# Mutating a minibinder against an AraC effector-binding domain

The target surface covered by this binder consisted of helices bearing aromatic and charged side chains, a proline-rich stretch, and neighbouring strands and loops. It belonged to an AraC effector-binding domain-containing protein from Bacillales. The binder had 65 residues, forming three helices with a loop between the second and third.

Target sequence: MGDFGTNHEKGDGEMNSRIEEMNRFSIVGVKKRVNTKQAFDSIPTIWAQASEQGLFDQLFEIGSFDHKVRGLLGVCSGGNFGKNEEFDYILAIASNQEPSEGMVKMDFPDSTWIVFEVPGPPALQEAWDYFYSDWIPNSPYELANLPAIECYLPIEENKNELWIPISNKE

Starting binder: MKEKRKELIRAMTEAYNSGDFDEFEKLYEEFKKLSRENLEDILHLPFLGGSDLQAKIKRKLEESQ

Computed backbone of the complex, before any changes:
């Protein structure tokens, strides 16, 4: 029998999500070393510098806009989901093209993802909170050892996506 | 405390989506303070990935219309 509890205002309907199975794919972009405790200041600076340097237009020229991992991407690599003192931040786009001078290519294997859709960039934090406090503890999955991806979609969509890698529990 | 964080995130989202970027930046400064005061939340936080710059990008895209 289904659950009819009246206390579910914060529950299932609060966060749009889906599971995506992905064949291997690549992203191309710029990589910067970031101190975890300074990330709330460092990462906005990376984006501001990218804007000033015309990076967004360069990324859009090489991007695969039919790709499921859409938009401008923020990827934290090597940070162990915030537990390491520092990490690499990659500002990128999904692309199969070879990187230009000063850019890197990062490859992702066949992988499974929980994807949260949120109404705008600040709400990505709410998706992370929900993932740790509710979604993952009540799922048959655990975090996979791959970077999460924050997808910054065109302003007209009023939507961003958080892609978190998952695998079956052993 | 989790209620304050959630309300602040919601307010930031509303300010960002309505184009009130001065209010967004003010709220973001409050959000950074709250995150630092709660170290456990900092350790579980991924990064907003350029939220301040995203506000500037949204503003510029609106101007090109």
């Amino acid at each position: 029998m289904g659950d009819f509890g009246t206390n579910h205002e914060k529950g299932d309907g609060e966060m749009n999500s889906r599971i995506e199975e992905m064949n291997r794919f690549s992203i191309v972009g710029v990589k910067k070393r970031v101190n975890t405790k300074q990330a709330f200041d460092s990462i906005p600076t990376i984006w501001a510098q990218a804007s000033e340097q015309g990076l967004f237009d360069q990324l859009f020229e090489i991007g695969s806009f039919d790709h499921k991992v859409r938009g401008l991407l923020g990827v934290c690599s090597g940070g162990n989901f915030g537990k390491n003192e520092e990490f690499d931040y990659i500002l990128a786009i999904a692309s199969n093209q070879e990187p230009s001078e000063g850019m890197v290519k990062m490859d992702f294997p066949d992988s499974t993802w929980i994807v949260f859709e949120v109404p705008g960039p600040p709400a990505l934090q709410e998706a992370w909170d929900y993932f740790y406090s509710d979604w993952i503890p009540n799922s048959p999955y655990e975090l996979a050892n791959l970077p999460a991806i924050e997808c910054y979609l065109p302003i007209e969509e009023n939507k961003n996506e958080l892609w978190i890698p998952i695998s079956n529990k052993e | 405390m989790k209620e304050k964080r959630k309300e602040l995130i919601r307010a930031m989202t509303e300010a960002y989506n309505s184009g009130d970027f001065d209010e967004f930046e003010k709220l973001y400064e409050e959000f950074k303070k709250l995150s630092r005061e709660n170290l456990e939340d900092i350790l579980h936080l991924p990064f907003l990935g350029g939220s301040d710059l995203q506000a500037k990008i949204k503003r510029k895209l609106e101007e090109s219309q």

All structures and binding outcomes here were computed, not measured. Each trial mutated the running best, initially the starting binder, and was compared with it.

## Trial 1: F47I

The binder's loop residue F47 lay against target I43. As a result of F47I, predicted affinity was gained, and the variant became the running best. The binder shifted, and I47 met target L124, Q125, W128 and E150. A compact, branched side chain probably fitted there more easily than a ring.

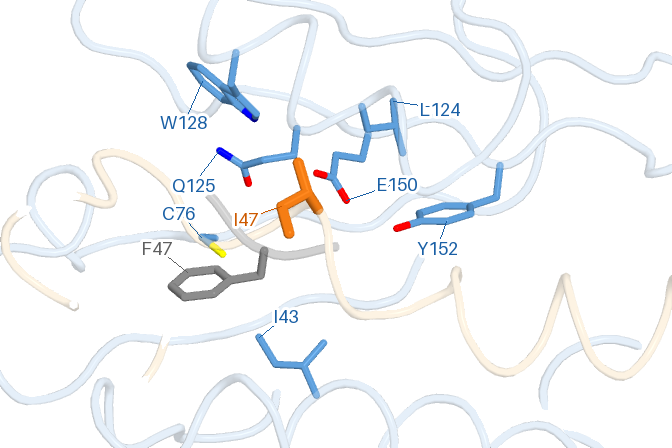
F47I near target I43, L124, Q125, W128 and E150, with the old side chain gray, the new one orange and target residues blue. Throughout, dashed lines are the polar contacts of just the one model drawn; a bond that most other predictions lack is treated as absent in the text.

## Trial 2: I9W and G50Y

Binder I9, in helix 1, touched target Q125 and E126, while the backbone of G50, in helix 3, hydrogen-bonded to target Y152. Introducing I9W and G50Y sharply decreased predicted affinity. No reliable pose emerged. Either large ring could have crowded the interface.

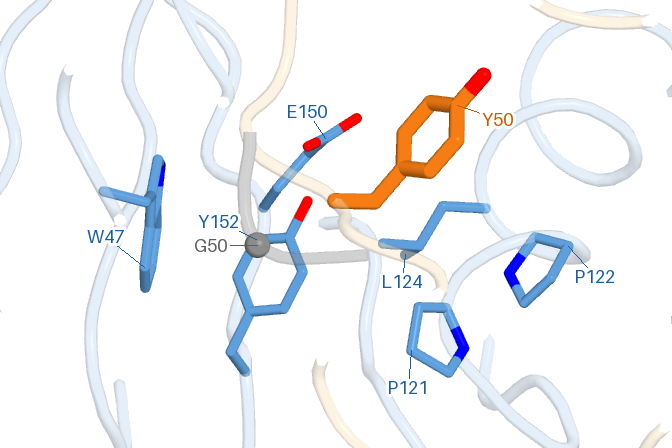
G50Y, laid onto the earlier pose, near target W47 and Y152.

## Trial 3: R5E

In helix 1, binder R5 formed a salt bridge with target D129 and a hydrogen bond with Q125. With R5E, the binder was predicted to bind far less readily. The variant could not be placed with confidence, plausibly because glutamate turned attraction to D129 into repulsion.

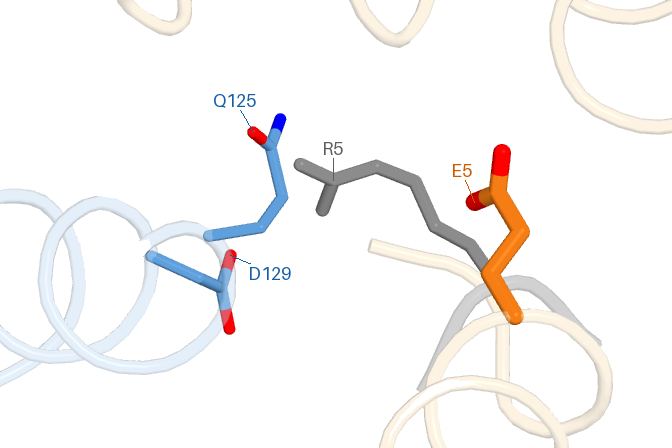
R5E beside target Q125 and D129.

## Trial 4: Y28W

Binder Y28, in helix 2, only grazed target F40 and P44. Had Y28W gone ahead, it would have displaced the better predicted binder. W28 did rest on F40, but the pose shifted, separating binder L45 from target F87 and binder I47 from target L124. The larger ring seemed to gain locally at the loop's expense.

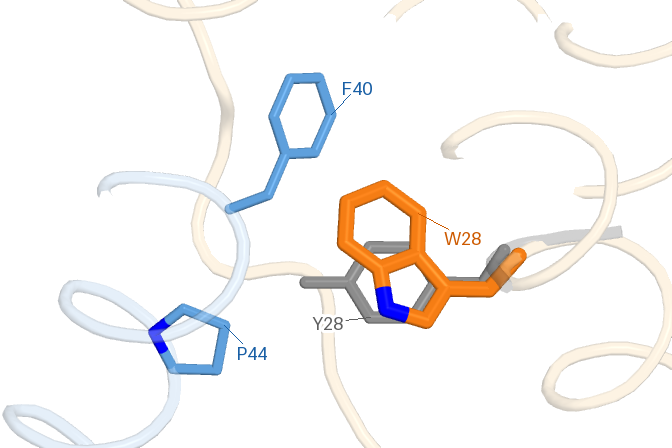
Y28W beside target F40 and P44.

## Trial 5: T13S and Y16R

In helix 1, binder T13 brushed target P119, P122 and A123, and Y16 lay on target G120 and P121. On computed evidence, T13S with Y16R seemed to hurt binding badly. There was no dependable pose. Losing an aromatic ring against proline was a possible cause, though the pairing left the blame unassigned.

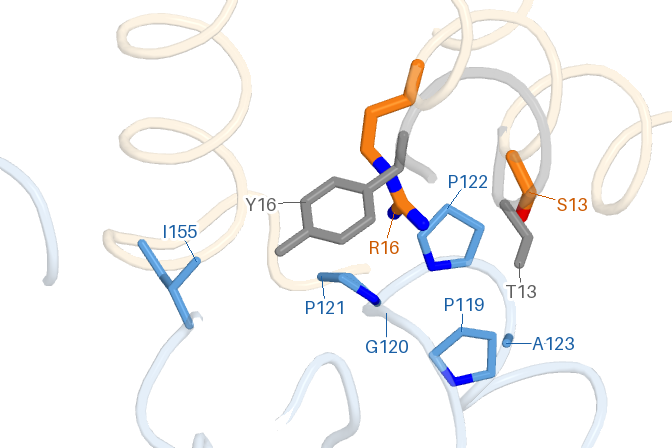
T13S and Y16R near target P119 through A123.

## Trial 6: R5N

R5N put a short, neutral amide in place of the binder arginine that held target Q125 and D129. As a result, much predicted affinity was lost. N5 made no lasting contact, and binder I47 and Q54 lost contacts too. Since removing the charge was costly even without reversing it, arginine's reach and positive charge probably helped anchor the binder.

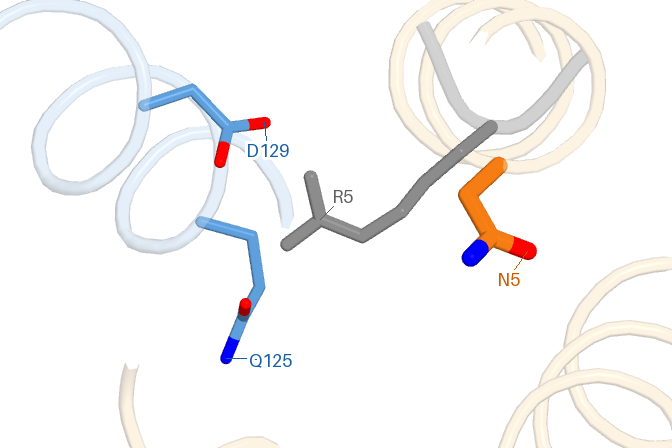
R5N beside target Q125 and D129.

## Trial 7: M12Q and S51K

Binder M12, in helix 1, rested on target P122, and binder S51, in helix 3, skimmed target P121, P122 and Y152. Introducing M12Q and S51K decreased predicted affinity. Q12 still touched P122, K51 found no stable partner, and the shifted pose broke the hydrogen bond from binder R5 to target Q125. Either change may have brought too much polarity to the prolines.

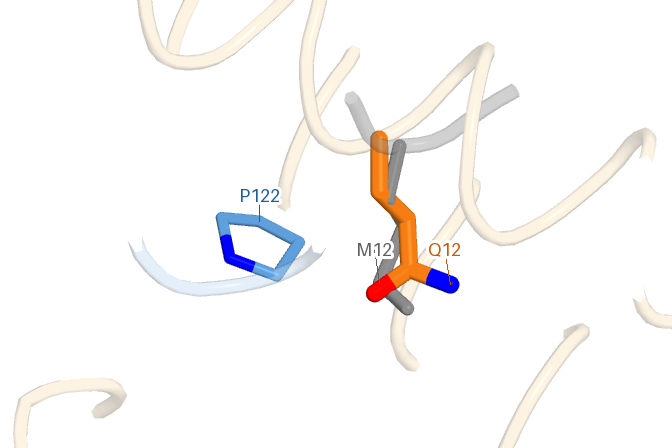
M12Q beside target P122.

## Trial 8: L45K

The binder's loop residue L45 sat against target C76 and F87. Carrying L45K, the binder was expected to bind less readily. K45 made only glancing contact with target F81 and W128, suggesting that a charged side chain suited this hydrophobic patch poorly.

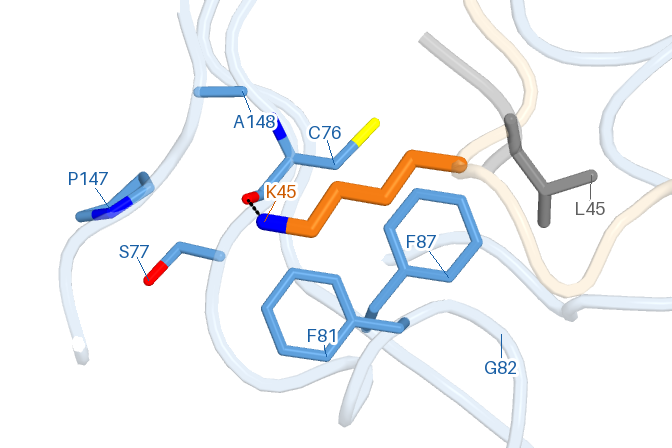
L45K near target C76, F81 and F87.

## Trial 9: L53F

Binder L53, in helix 3, touched target W47, S51 and F56. With L53F, the running best was outperformed in the predictions, and the mutation was carried forward. F53 kept the same partners, and binder Q54 gained contact with target Y152. A phenyl ring probably covered this aromatic patch more fully than leucine.

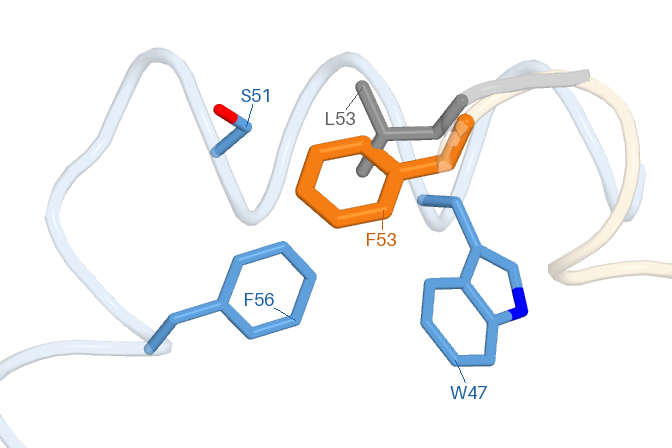
L53F against target W47, S51 and F56.

## Trial 10: S51Y and I57Y

In helix 3, binder S51 now touched target P121 and hydrogen-bonded to its backbone, while I57 just reached target I155. S51Y with I57Y seemed to hurt modelled binding. Y51 lay against target P121, P122 and Y152, and Y57 against I155, but serine's hydrogen bond was gone. That loss may have outweighed the added packing, although neither mutation was tested alone.

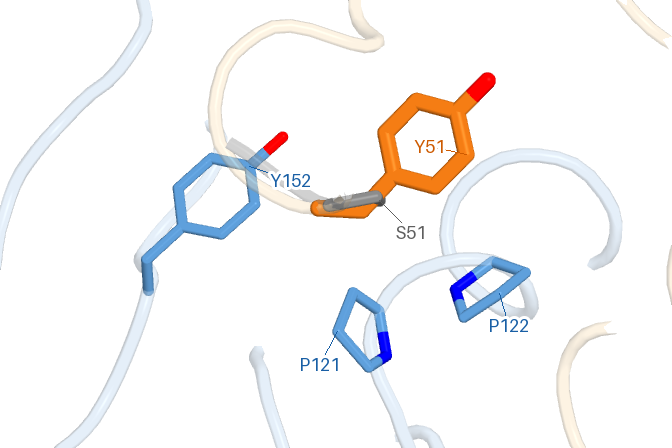
S51Y near target P121, P122 and Y152.

## Trial 11: L48F

Binder L48, in helix 3, contacted target P122 and Q125. As a result of L48F, predicted affinity was lost. F48 had the same partners, so the contacts did not explain the decline.

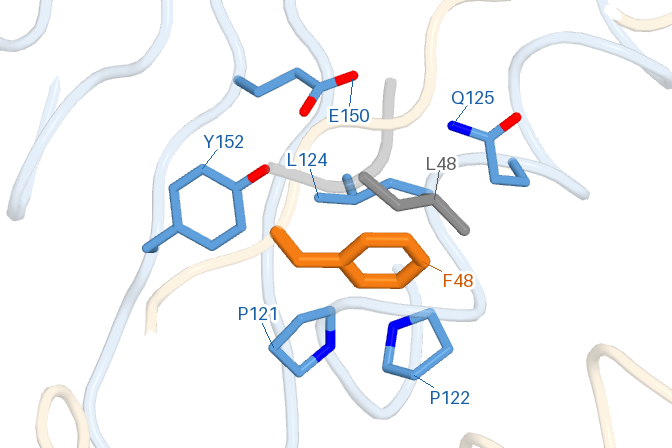
L48F near target P122 and Q125.

## Trial 12: Y16S

Binder Y16 covered target G120 and P121. Introducing Y16S greatly decreased predicted affinity. No convincing pose remained. Aromatic faces stack well on proline rings, and this lone mutation suggested that the binder depended on such packing, which serine could not supply.

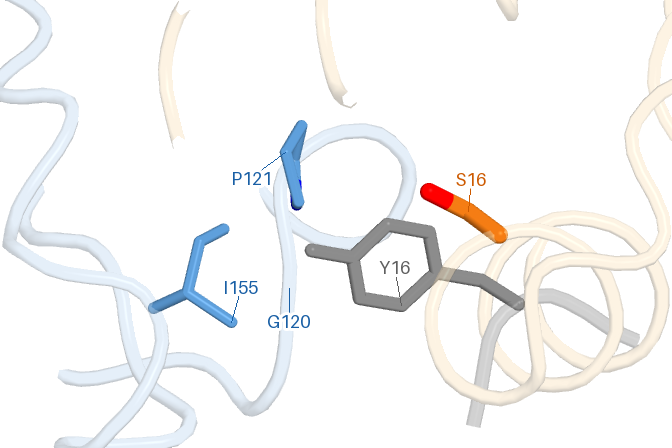
Y16S near target G120 and P121.

## Trial 13: Y28W and G50I

Binder Y28 lightly touched target F40 and P44, and G50 made its backbone hydrogen bond to target Y152. With Y28W and G50I, the binder was predicted to bind much less readily. W28 met F40, and I50 pressed on target I43, W47 and Y152, while binder Q54 lost target L153, I155 and N160. Y28W alone had cost less in an earlier design, hinting that bulk at position 50 added to the damage.

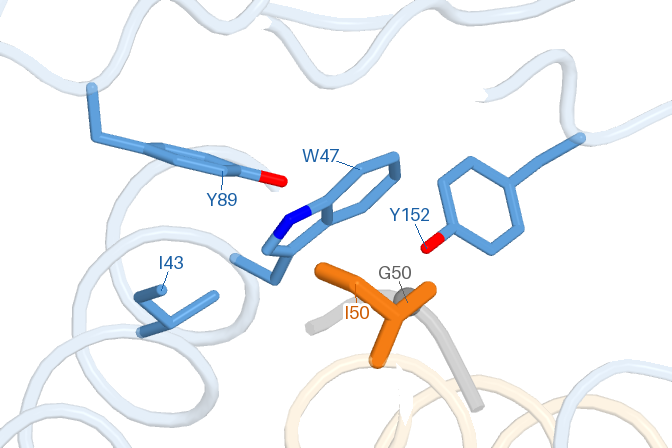
G50I near target I43, W47 and Y152.

## Trial 14: L48I

L48I changed the branching of the binder leucine lying on target P122 and Q125. Had it been adopted, predicted binding would have roughly matched the running best, which stayed in place. I48 kept P122 and made a backbone hydrogen bond to target E150, while binder K32 lost its salt bridge to target D41. Gains and losses apparently cancelled.

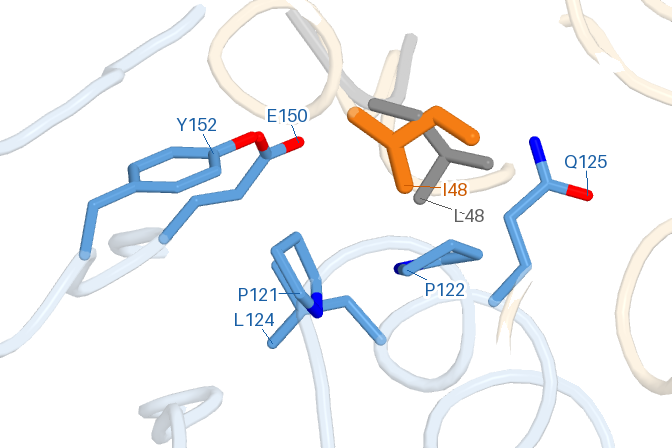
L48I near target P122, Q125 and E150.

## Trial 15: L43N and L45V

In the binder's loop, L43 lay on target Y132, and L45 by now only brushed target T36 and C76. L43N with L45V seemed to help modelled binding, and both entered the running best. N43 made a backbone hydrogen bond to Y132, V45 nestled against target C76 and W128, and binder L39 and I42 reached target F81. The loop appeared better seated, though neither mutation could be credited separately.

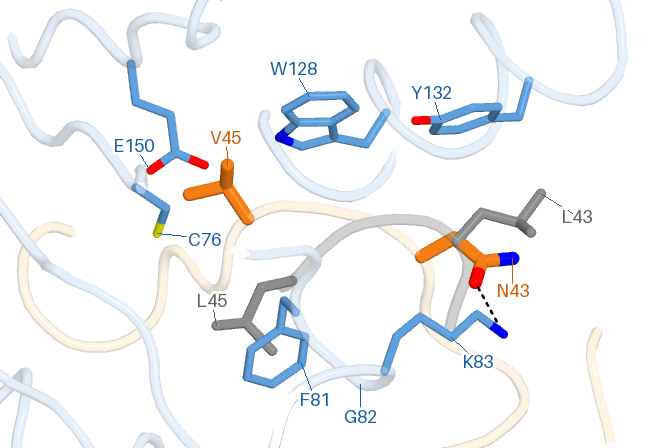
L43N and L45V near target C76, F81, W128 and Y132.

## Trial 16: L48Q

In the new running best, binder L48 had no consistent target contact. As a result of L48Q, predicted affinity was neither appreciably gained nor lost, and leucine was retained. Q48 touched target P122 and Q125 and made a backbone hydrogen bond to E150. The position seemed to tolerate polarity without profiting from these contacts.

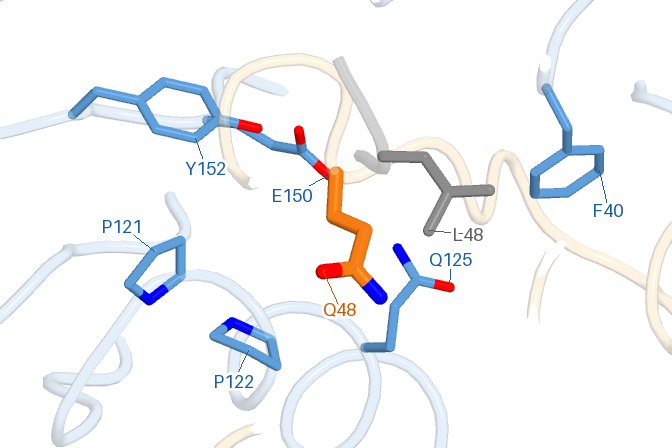
L48Q near target P122, Q125 and E150.

## Trial 17: G50A

Binder G50 sat in slight contact with target W47 and Y152. Introducing G50A decreased predicted affinity steeply. A50 packed against both rings, but binder Q54 lost target I155 and its hydrogen bond to N160. Even a methyl group apparently held helix 3 out of place, consistent with the results for tyrosine and isoleucine here.

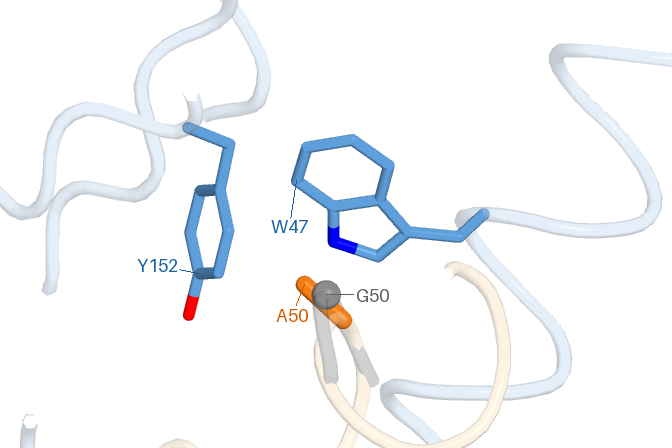
G50A beside target W47 and Y152.

## Trial 18: I42P and H44P

In the loop, binder I42 touched target F81, while H44 lay against target W128 and Y132 and hydrogen-bonded to D129. With I42P and H44P, the binder was expected to bind less readily. P42 had no regular partner, P44 touched target K83 instead, and binder L39 lost F81. The prolines removed useful side chains and may also have bent the loop.

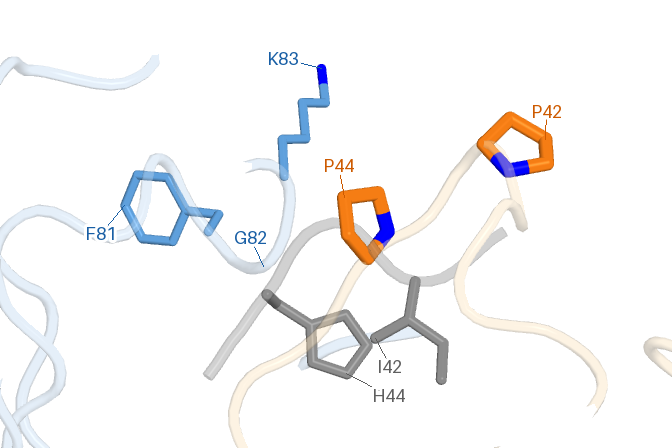
I42P and H44P near target F81, G82 and K83, with the old binder laid onto the new pose.

## Trial 19: Y16V and I42V

Binder Y16 rested on target P121, and I42 on target F81. Had Y16V and I42V gone ahead, they would have replaced a far better predicted binder. V16 touched target P122 instead, and both V42 and binder L39 were left without F81. Given the Y16S result, losing the ring was the likelier main cause, though shortening I42 may have contributed.

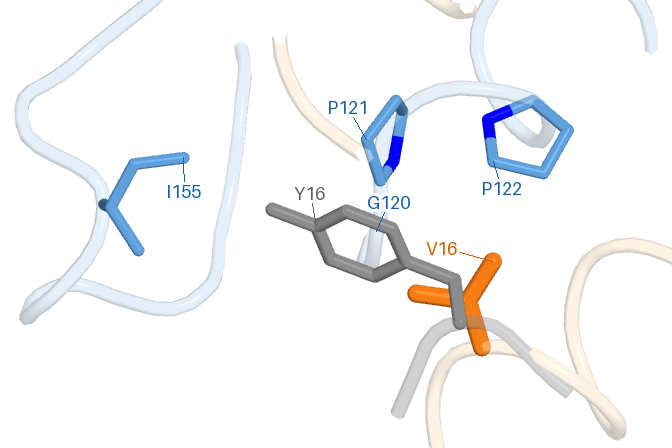
Y16V near target G120, P121 and P122.

## The resulting design

The overall best came from trial 15 and carried L43N, L45V, F47I and L53F. It was predicted to bind far better than the starting binder, with a confidently modelled interface.

Final binder: MKEKRKELIRAMTEAYNSGDFDEFEKLYEEFKKLSRENLEDINHVPILGGSDFQAKIKRKLEESQ

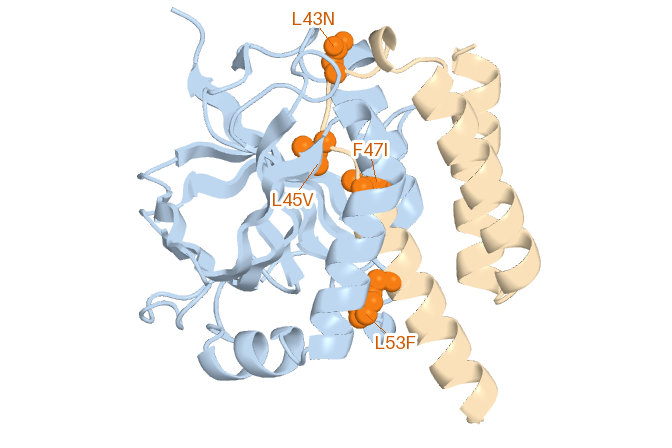
The final complex, with the target pale blue, the binder pale orange and side chains that differ from the start as orange spheres.

## What this target wants from a binder

In helix 1, the predictions favored arginine at binder position 5, reaching target D129 and Q125, and tyrosine at 16, covering target P121. In helix 3, they favored glycine at 50 and phenylalanine at 53, against target W47 and F56. Keeping binder Q54 engaged with target I155 and N160 also appeared to matter, as, less certainly, did a small hydrogen-bonding serine at binder position 51.

In the loop, the predictions favored compact hydrophobic residues at 45 and 47, although I47 was not among the final design's main contacts. Asparagine at 43 was supported only together with V45. Paired mutations suggested keeping binder I42 for target F81, and binder H44 for target W128, D129 and Y132.

The predictions disfavored every tested replacement of binder R5, Y16 and G50, along with lysine at 45, paired prolines at 42 and 44, and larger rings at 28 or 48. Added contacts often came with weaker predicted binding when they displaced others, so the favored side chains were generally those that fitted while leaving the main anchors seated.